# Substitutions in a helical minibinder against a cassava Hsp70-Hsp90 organizing protein-like target

The target is the Hsp70-Hsp90 organizing protein-like isoform X1 of Manihot esculenta (cassava), and the sequence used may represent a single domain of it. Its site is a mostly helical surface that mixes hydrophobic and charged side chains. All structures and binding outcomes described here are computed, and none comes from an experiment.

Target sequence: MKHFQSIEVKKKMEQRKNEQFVQFKSKGQDAFNRKDYHDGIYWYTEAECLEPMDARVKSNRSLCWACLNEGYRALADGQKSLLLDPKWQKAYYREGVGWKLLKDFEKAADSFYIGWRLDVGNKELLQAYQEAKQMQIQQAAAREPCFDSCCCCANRQNL

Starting binder sequence: MSEAERLVERLRDLIEEYIEAAEDEDPELVPLLRRFARALDGIERMDPAEVATILRVIAILAEYFAGDNERLREIAEELEEAADRLERAARQ

Predicted structure:
């Protein structure tokens, strides 16, 4: 009889944890909808403590960090999300946004491409990929040695 | 040679075979696959749970993008089995 009582106590504890997890996610969403991204991060972090293996919580927190322009933190949460659910296209979108904020457009494009291939009908992922490729091309052109050569030529001409 | 060392050799061979097949079918996957493969450099010094997580990502991508390629499906199954073995070992 004590064995059955222990099982019932465990079920009730799991049910309370699940209810609290849903509540914390809801509070995170409400905070995000108010554009209180710091409060959103707090509630998603509390939700993470209850369910450490939930990819969606990390994805939502990554979005909050991205809205704060916190590239490293957005990337870290995006990568955690994709490691937990590698077939979920949104996880690759979050990682790609993180890379884009850090101006690594090559890695951003790689992430967006995988996400698009996982959800081929997703025009937002395709557009994100195309924009990252264009930004990569523009970044490469701006970093051409021509600027360094122009600086060298300018030094010679300042004689 | 230890069981872990044989597993590491097998895993590197499998990942390279997958990357070669991906070059022919979807070359834009190759940079991402190589990024995951590089995460396994020094695998013999890594936490087995971390290795298992990376292997599952590679296996899932291999299976999802395999299409009709039976060899890629076989590679995905072998990678998933290796991840399971590592997770079981980590619990001990």
């Amino acid at each position: 009889m004590k064995h059955f009582q222990s099982i019932e106590v465990k079920k009730k504890m799991e049910q309370r944890k699940n209810e609290q997890f849903v509540q914390f996610k809801s509070k995170g969403q409400d905070a995000f909808n108010r554009k209180d991204y710091h409060d959103g991060i707090y509630w998603y972090t509390e939700a993470e403590c209850l369910e450490p293996m939930d990819a969606r919580v990390k994805s939502n927190r990554s979005l909050c960090w991205a809205c704060l322009n916190e590239g490293y933190r957005a990337l870290a949460d995006g990568q955690k999300s994709l490691l937990l659910d590698p077939k979920w296209q949104k996880a690759y979108y979050r990682e790609g946004v993180g890379w884009k904020l850090l101006k690594d457009f090559e890695k951003a494009a790689d992430s967006f491409y995988i996400g698009w291939r996982l959800d081929v009908g997703n025009k937002e992922l395709l557009q994100a990929y195309q924009e990252a490729k264009q930004m990569q091309i523009q970044q490469a052109a701006a970093r051409e040695p021509c600027f360094d050569s122009c600086c060298c030529c300018a030094n010679r001409q300042n004689l | 040679m230890s069981e872990a060392e044989r597993l590491v050799e097998r895993l590197r061979d499998l990942i390279e075979e997958y990357i070669e097949a991906a070059e022919d079918e979807d070359p834009e996957l190759v940079p991402l696959l190589r990024r995951f493969a590089r995460a396994l450099d020094g695998i013999e010094r890594m936490d087995p749970a971390e290795v298992a997580t990376i292997l599952r990502v590679i296996a899932i991508l291999a299976e999802y993008f395999a299409g009709d390629n039976e060899r890629l499906r076989e590679i995905a199954e072998e990678l998933e089995e290796a991840a399971d073995r590592l997770e079981r070992a980590a619990r001990q």

The 92-residue binder faces the site with helices 2 and 3. Helix 2 lies against target Tyr113 and Ile114, and its Arg35 pairs with target Glu95. Helix 3 covers target Leu83, Pro86, Lys87, Arg117 and Leu118. Each variant is built on and compared with the template, meaning the best design up to that point. Substitutions always refer to the binder.

## The contacts around target Tyr113, Arg117 and Leu118

L61M+F65M is expected to hurt binding. In helix 3 of the template, Leu61 grazes target Pro86, Tyr92 and Ile114, while Phe65 rests against target Arg117. The variant cannot be placed reliably on the target. Flexible methionines may define this face less well than a branched side chain and a flat ring.

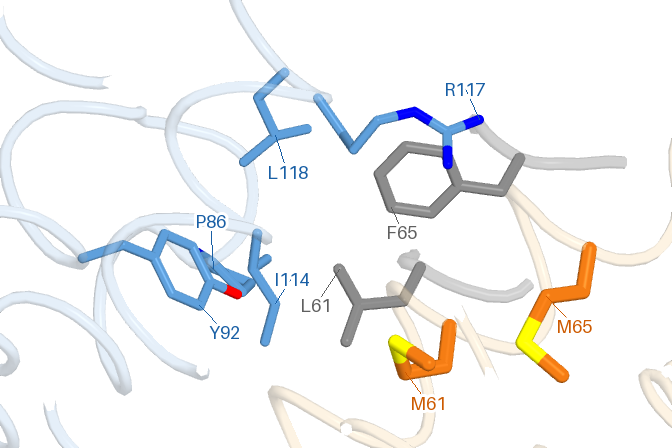
L61M+F65M near target Pro86, Tyr92, Ile114, Arg117 and Leu118, with old side chains in gray, new ones in orange and target residues in blue. Dashes in these pictures mark polar contacts in a single prediction; the text counts only contacts that most of the models share.

E28F+F65W is also expected to hurt. Glu28, in helix 2, lies against target Tyr113, and Phe65 against target Arg117. Larger aromatic groups could in principle stack on both, but no dependable complex emerges, so the responsible substitution is unknown.

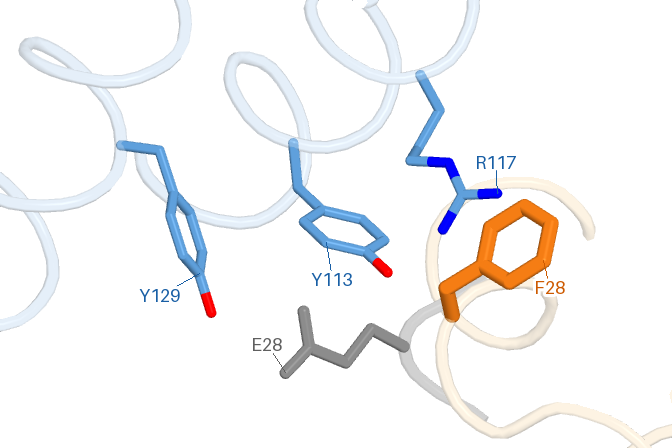
E28F with target Tyr113, Arg117 and Tyr129.

For R35Q+Y64W, the expected effect is harmful. Glutamine lacks the charge for Arg35's salt bridge to target Glu95. Tryptophan lacks the hydroxyl of Tyr64, a helix 3 residue that touches target Leu118 and hydrogen-bonds to its backbone. Either loss could matter, but the variant's placement is too uncertain to tell.

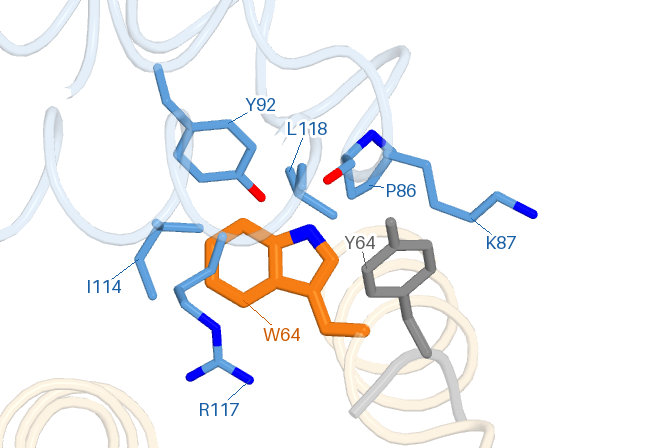
Y64W, with the variant overlaid on the template's pose, beside target Lys87, Tyr92, Arg117 and Leu118.

D26S+R45G, a pair of loop substitutions, is likewise expected to hurt. Asp26 hydrogen-bonds to target Tyr113 and forms a salt bridge with target Arg117, whereas Arg45 has no persistent partner on the target. Serine removes the negative charge and glycine may loosen its loop. The model finds no trustworthy binding mode.

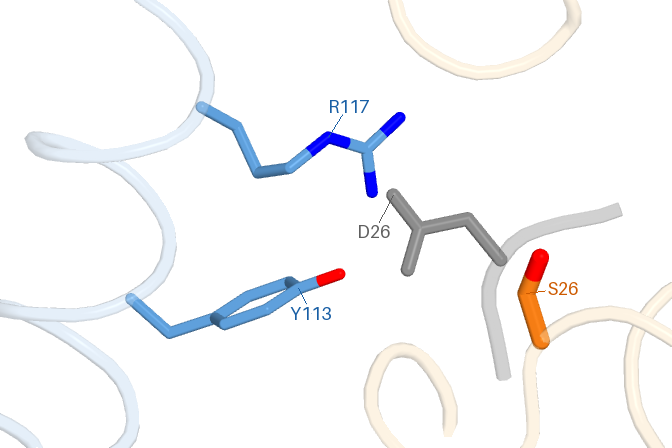
D26S beside target Tyr113 and Arg117.

## The Leu83–Pro86 patch and the face of helix 2

D24E+V57A is expected to help greatly, and it becomes the template. Position 24, in helix 1, makes no lasting target contact with either residue. Ala57, in helix 3, touches target Leu83 and Pro86 as valine did, but the binder settles into an altered position. Asp26 gives up its polar links to target Tyr113 and Arg117, Glu28 forms backbone hydrogen bonds with both, and Pro31 meets target Asp110. The smaller side chain at 57 plausibly permits this seating, although the two substitutions are not tested separately.

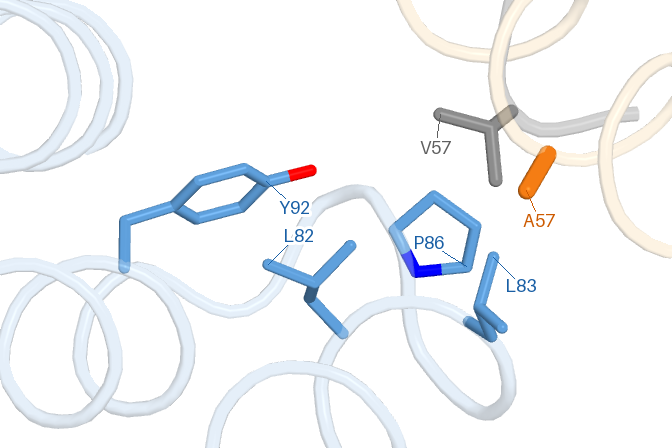
V57A against target Leu82, Leu83, Pro86 and Tyr92.

On the new template, P31M+R35F in helix 2 is expected to hurt. Pro31 sits against target Asp110 and Tyr113, while methionine reaches Tyr113 and Tyr129. Phe35 touches target Tyr92, Asp110 and Ile114 but cannot keep arginine's salt bridge to Glu95. Binder Arg38 gains a bridge to target Glu106, yet the Glu28 backbone hydrogen bonds and Leu32's contact with target Ile114 disappear. The added hydrophobic bulk apparently does not repay these losses.

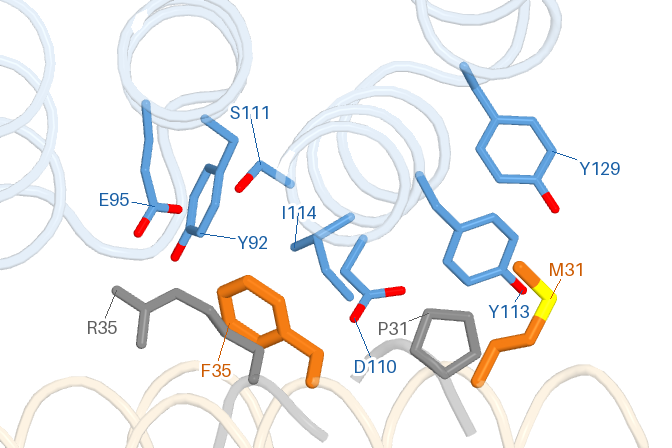
R35F and P31M among target Tyr92, Glu95, Asp110, Tyr113, Ile114 and Tyr129.

L32H+R38E is expected to hurt severely. Leu32 rests on target Ile114, and histidine keeps that contact while adding Tyr92, Ser111 and a hydrogen bond to Glu95. Arg38 lies along target Lys107 and pairs with Asp110, whereas glutamate disengages, possibly repelled by the nearby acids. The binder moves, regaining its Asp26 interactions but losing the Glu28 backbone hydrogen bonds.

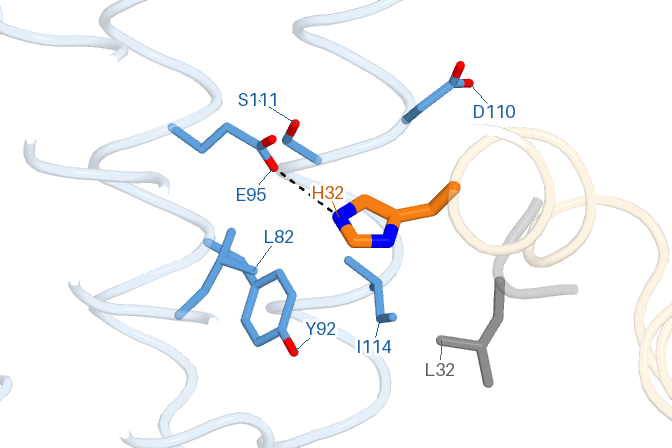
L32H, with the old binder overlaid on the new pose, near target Tyr92, Glu95, Ser111 and Ile114.

L29I+L32V is expected to make little difference, and the template stays. Leu29 only skims target Arg117, and isoleucine makes no regular contact. Val32 touches target Tyr113 instead of Ile114, while binder Phe65 moves from target Leu118 to Ile114. These helix 2 positions seem to tolerate conservative aliphatic exchanges.

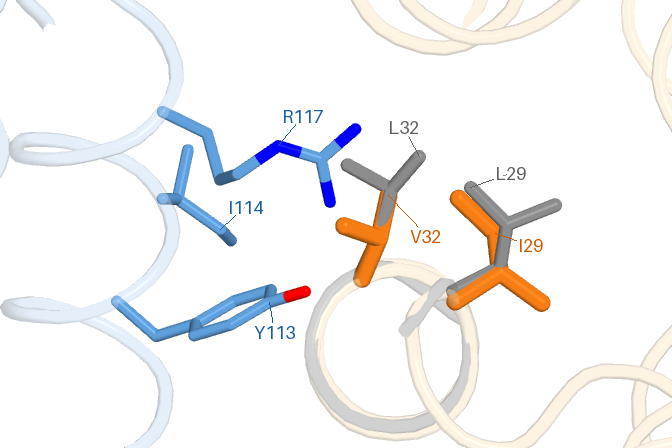
L32V and L29I near target Tyr113, Ile114 and Arg117.

R35N+A57I is expected to hurt. Arg35 spans target Leu82, Glu95 and Ile114, but the shorter asparagine only brushes Leu83, Pro86 and Tyr92. Ile57 leaves target Pro86 and lies against Lys80, Leu83 and Leu84, with the binder docked in another way. This fits a preference for a small residue at 57, though losing the Glu95 salt bridge may contribute.

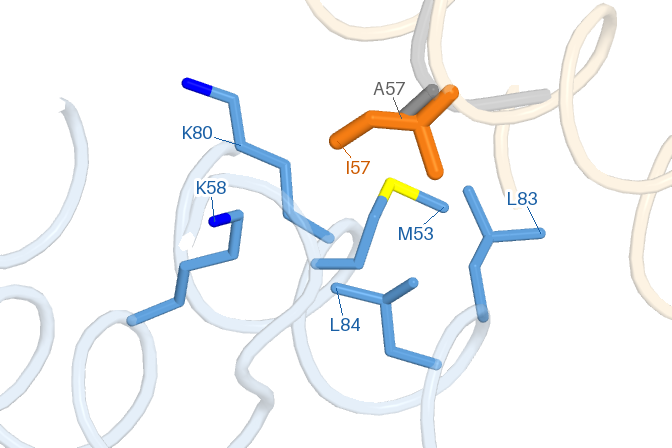
A57I, with the old binder overlaid on the new pose, near target Lys80, Leu83 and Leu84.

## The central Tyr92–Ile114 surface and its charged border

A large loss is predicted for R35H+F65E, which is expected to hurt binding badly. Of Arg35's partners on the target, histidine retains only Ile114. Glu65 forms a salt bridge with target Arg117 but gives up the phenyl ring's packing against Arg117 and Leu118. Binder Glu28 also loses its backbone hydrogen bond to Arg117. An exposed charge pair may be a poor replacement for hydrophobic cover.

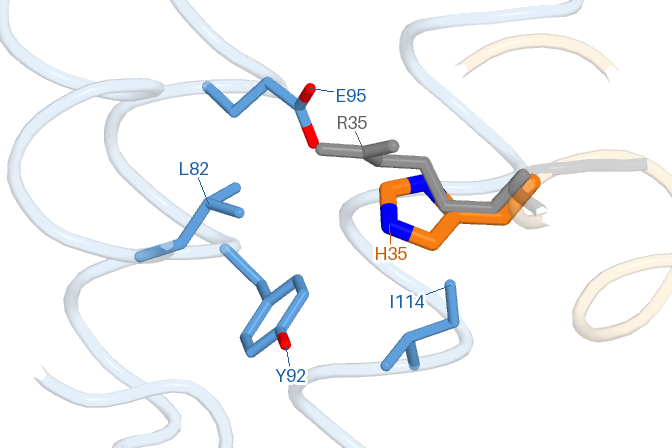
R35H with target Leu82, Tyr92, Glu95 and Ile114.

E28R+L61T is expected to hurt greatly as well. In the template, Glu28 makes backbone hydrogen bonds with target Tyr113 and Arg117, and Leu61 contacts target Tyr92 and Leu118. Arginine would bring a like charge near Arg117, and threonine offers less nonpolar surface. With no reliable complex to inspect, both explanations remain tentative.

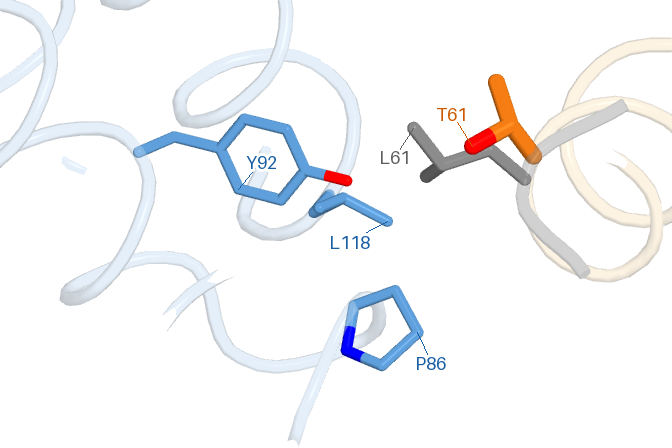
L61T near target Pro86, Tyr92 and Leu118.

With L29F+R34V in helix 2, the change is again expected to hurt. Phe29 approaches target Arg117 as marginally as leucine does. Val34 abandons arginine's salt bridge to target Asp110, and binder Pro31 loses contact with the same residue. Although binder Arg38 gains a bridge to target Glu106, the result suggests that a positive charge at 34 is useful.

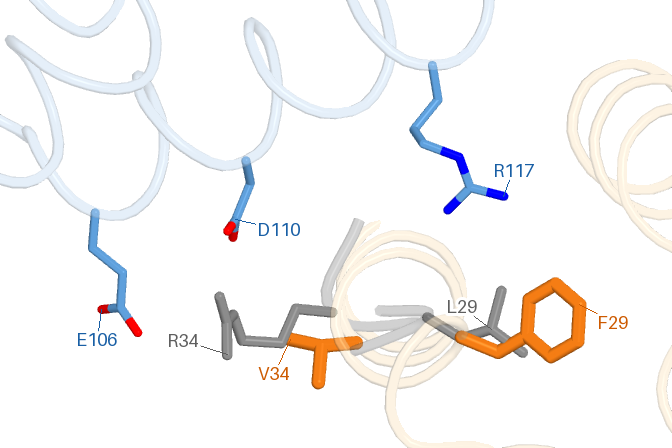
R34V and L29F with target Glu106, Asp110 and Arg117.

R35V+L61N is expected to hurt heavily. Valine cannot reproduce Arg35's salt bridge to target Glu95, and asparagine puts a short polar group where Leu61 meets target Tyr92 and Leu118. The binder has no well-defined placement, perhaps because both helices lose central contacts at once.

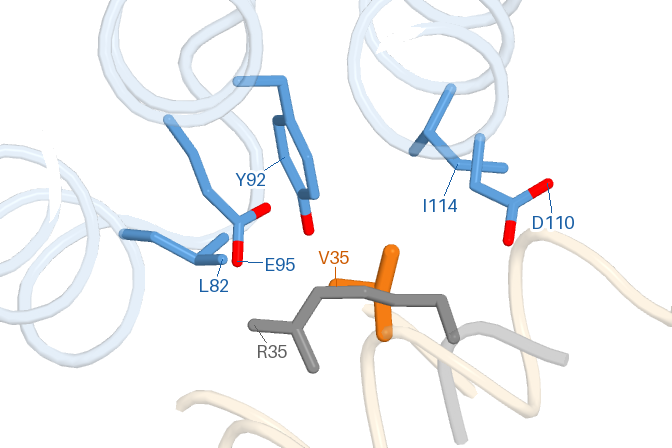
R35V among target Leu82, Tyr92, Glu95, Asp110 and Ile114.

P31Y+I60P is also expected to hurt by a wide margin. Tyr31 loses proline's contact with target Tyr113 and only grazes Asp110. Pro60 still touches target Pro86 and Lys87, as isoleucine does, but proline within a helix removes a backbone hydrogen bond and may distort it. Binder Ile54 leaves target Leu83, and the Glu28 backbone bond to target Arg117 is lost.

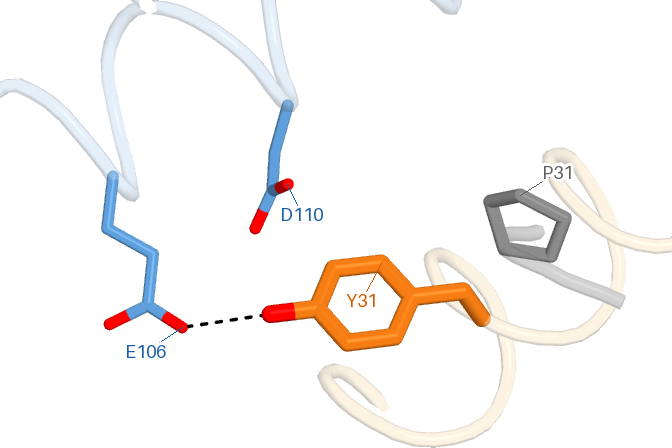
P31Y, with the old binder overlaid on the new pose, near target Glu106 and Asp110.

R35H+R38T is expected to help, and it is carried forward as the template. His35 lies against target Tyr92 and Ile114 and replaces the salt bridge to Glu95 with a hydrogen bond. Thr38 keeps contact with target Lys107 but releases Asp110, while binder Arg34 now bridges both Glu106 and Asp110. Thinning the cluster of arginines may let Arg34 serve both acids. Because R35H also appears in the strongly disfavored R35H+F65E, its value seems to depend on keeping Phe65, adding Thr38, or both.

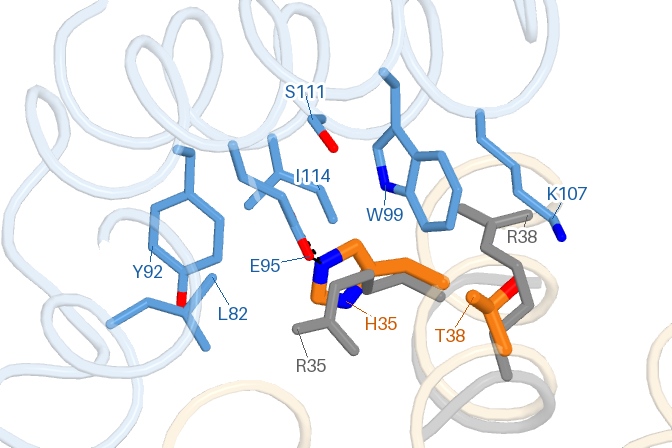
R35H+R38T with target Tyr92, Glu95, Trp99, Lys107 and Ile114.

## Side-chain size along helices 3 and 2

A57S+L61Q is expected neither to help nor to hurt appreciably, so it is not retained. Ser57 stays on target Leu83 but loses Pro86. Gln61 exchanges leucine's contacts with target Ile114 and Leu118 for a hydrogen bond to Tyr92, which it still touches. Binder Phe65 picks up target Ile114, and binder Thr53 meets target Leu83, which may offset the losses.

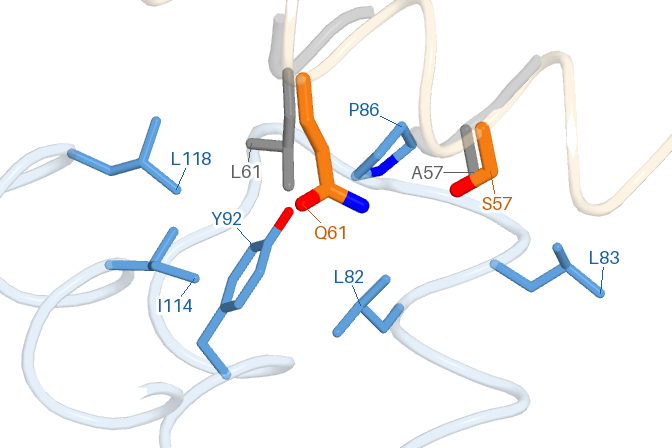
L61Q and A57S near target Leu83, Pro86, Tyr92, Ile114 and Leu118.

I60V+L61V is expected to leave binding about the same, and the template stands. Val60 preserves the contacts with target Pro86 and Lys87. Val61 withdraws from target Tyr92, Ile114 and Leu118 and touches Pro86, while binder His35 sits closer to target Glu95. The contacts do not fully explain why this loss of packing costs so little.

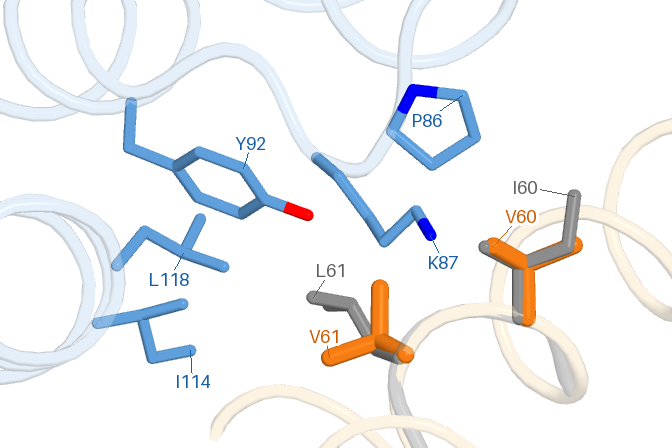
L61V and I60V near target Pro86, Lys87, Tyr92, Ile114 and Leu118.

P31I+I54T is expected to hurt. Ile31 adds target Ile114 to proline's contacts with Asp110 and Tyr113, and Thr54 remains on target Leu83 with less hydrophobic surface. Binder Glu28 trades its backbone hydrogen bond to target Tyr113 for side-chain interactions with Tyr113 and Arg117, and binder Arg34 sits less closely on target Asp110. As with methionine and tyrosine, a larger residue at 31 accompanies disturbed backbone bonding at 28.

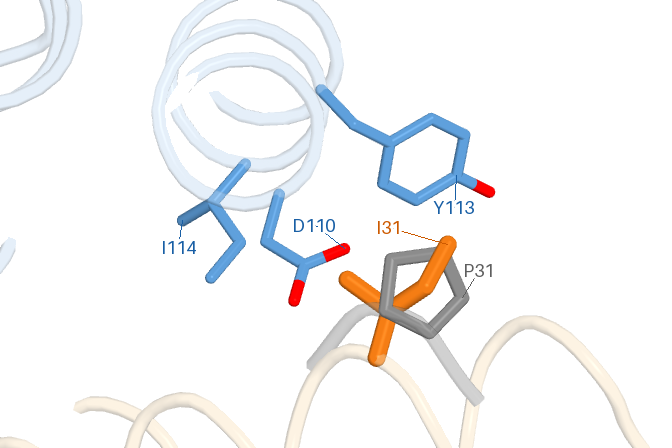
P31I against target Asp110, Tyr113 and Ile114.

## The complete interface

The best design carries D24E+R35H+R38T+V57A. It is predicted to bind far better than the starting design, and its interface is modelled with confidence.

Final binder sequence: MSEAERLVERLRDLIEEYIEAAEEEDPELVPLLRHFATALDGIERMDPAEVATILRAIAILAEYFAGDNERLREIAEELEEAADRLERAARQ

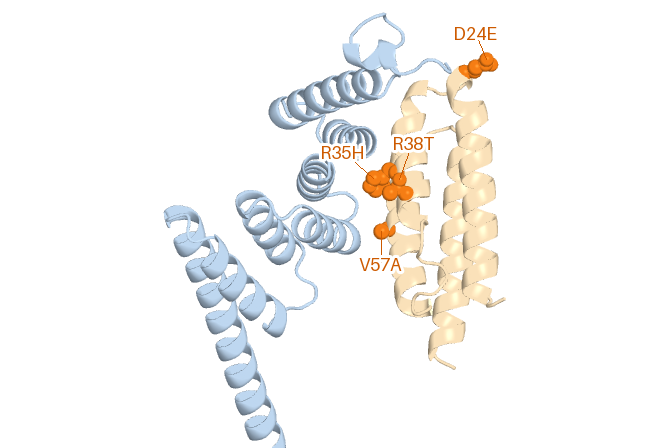
The final complex, with the target in pale blue, the binder in pale orange and side chains that differ from the start as orange spheres.

On helix 2, the predictions favor a compact Pro31 against target Asp110 and Tyr113, with Glu28 keeping its backbone hydrogen bond to Tyr113. They favor an aliphatic residue at 32 near target Ile114 and a positive Arg34 for target Glu106 and Asp110. His35, which combines ring packing on target Tyr92 and Ile114 with a hydrogen bond to Glu95, is favored together with a small, neutral Thr38 beside target Lys107.

On helix 3, they favor a small residue at 57 over target Leu83 and Pro86, flanked by aliphatic residues at 54 and 60. Tyr64 and Phe65 provide aromatic cover for target Lys87, Arg117 and Leu118. Leu61 spans the central hydrophobic surface, although glutamine and valine appear tolerable in the His35 template.

Since every variant pairs two substitutions, the cautions are inferences. The predictions argue against bulk at 31 or 57, proline at 60, an acid at 38, removing the charge at 34 and replacing Phe65. They also disfavor glutamine, asparagine, valine or phenylalanine at 35. New side-chain contacts generally do not compensate when they come at the cost of the backbone hydrogen bonding at Glu28.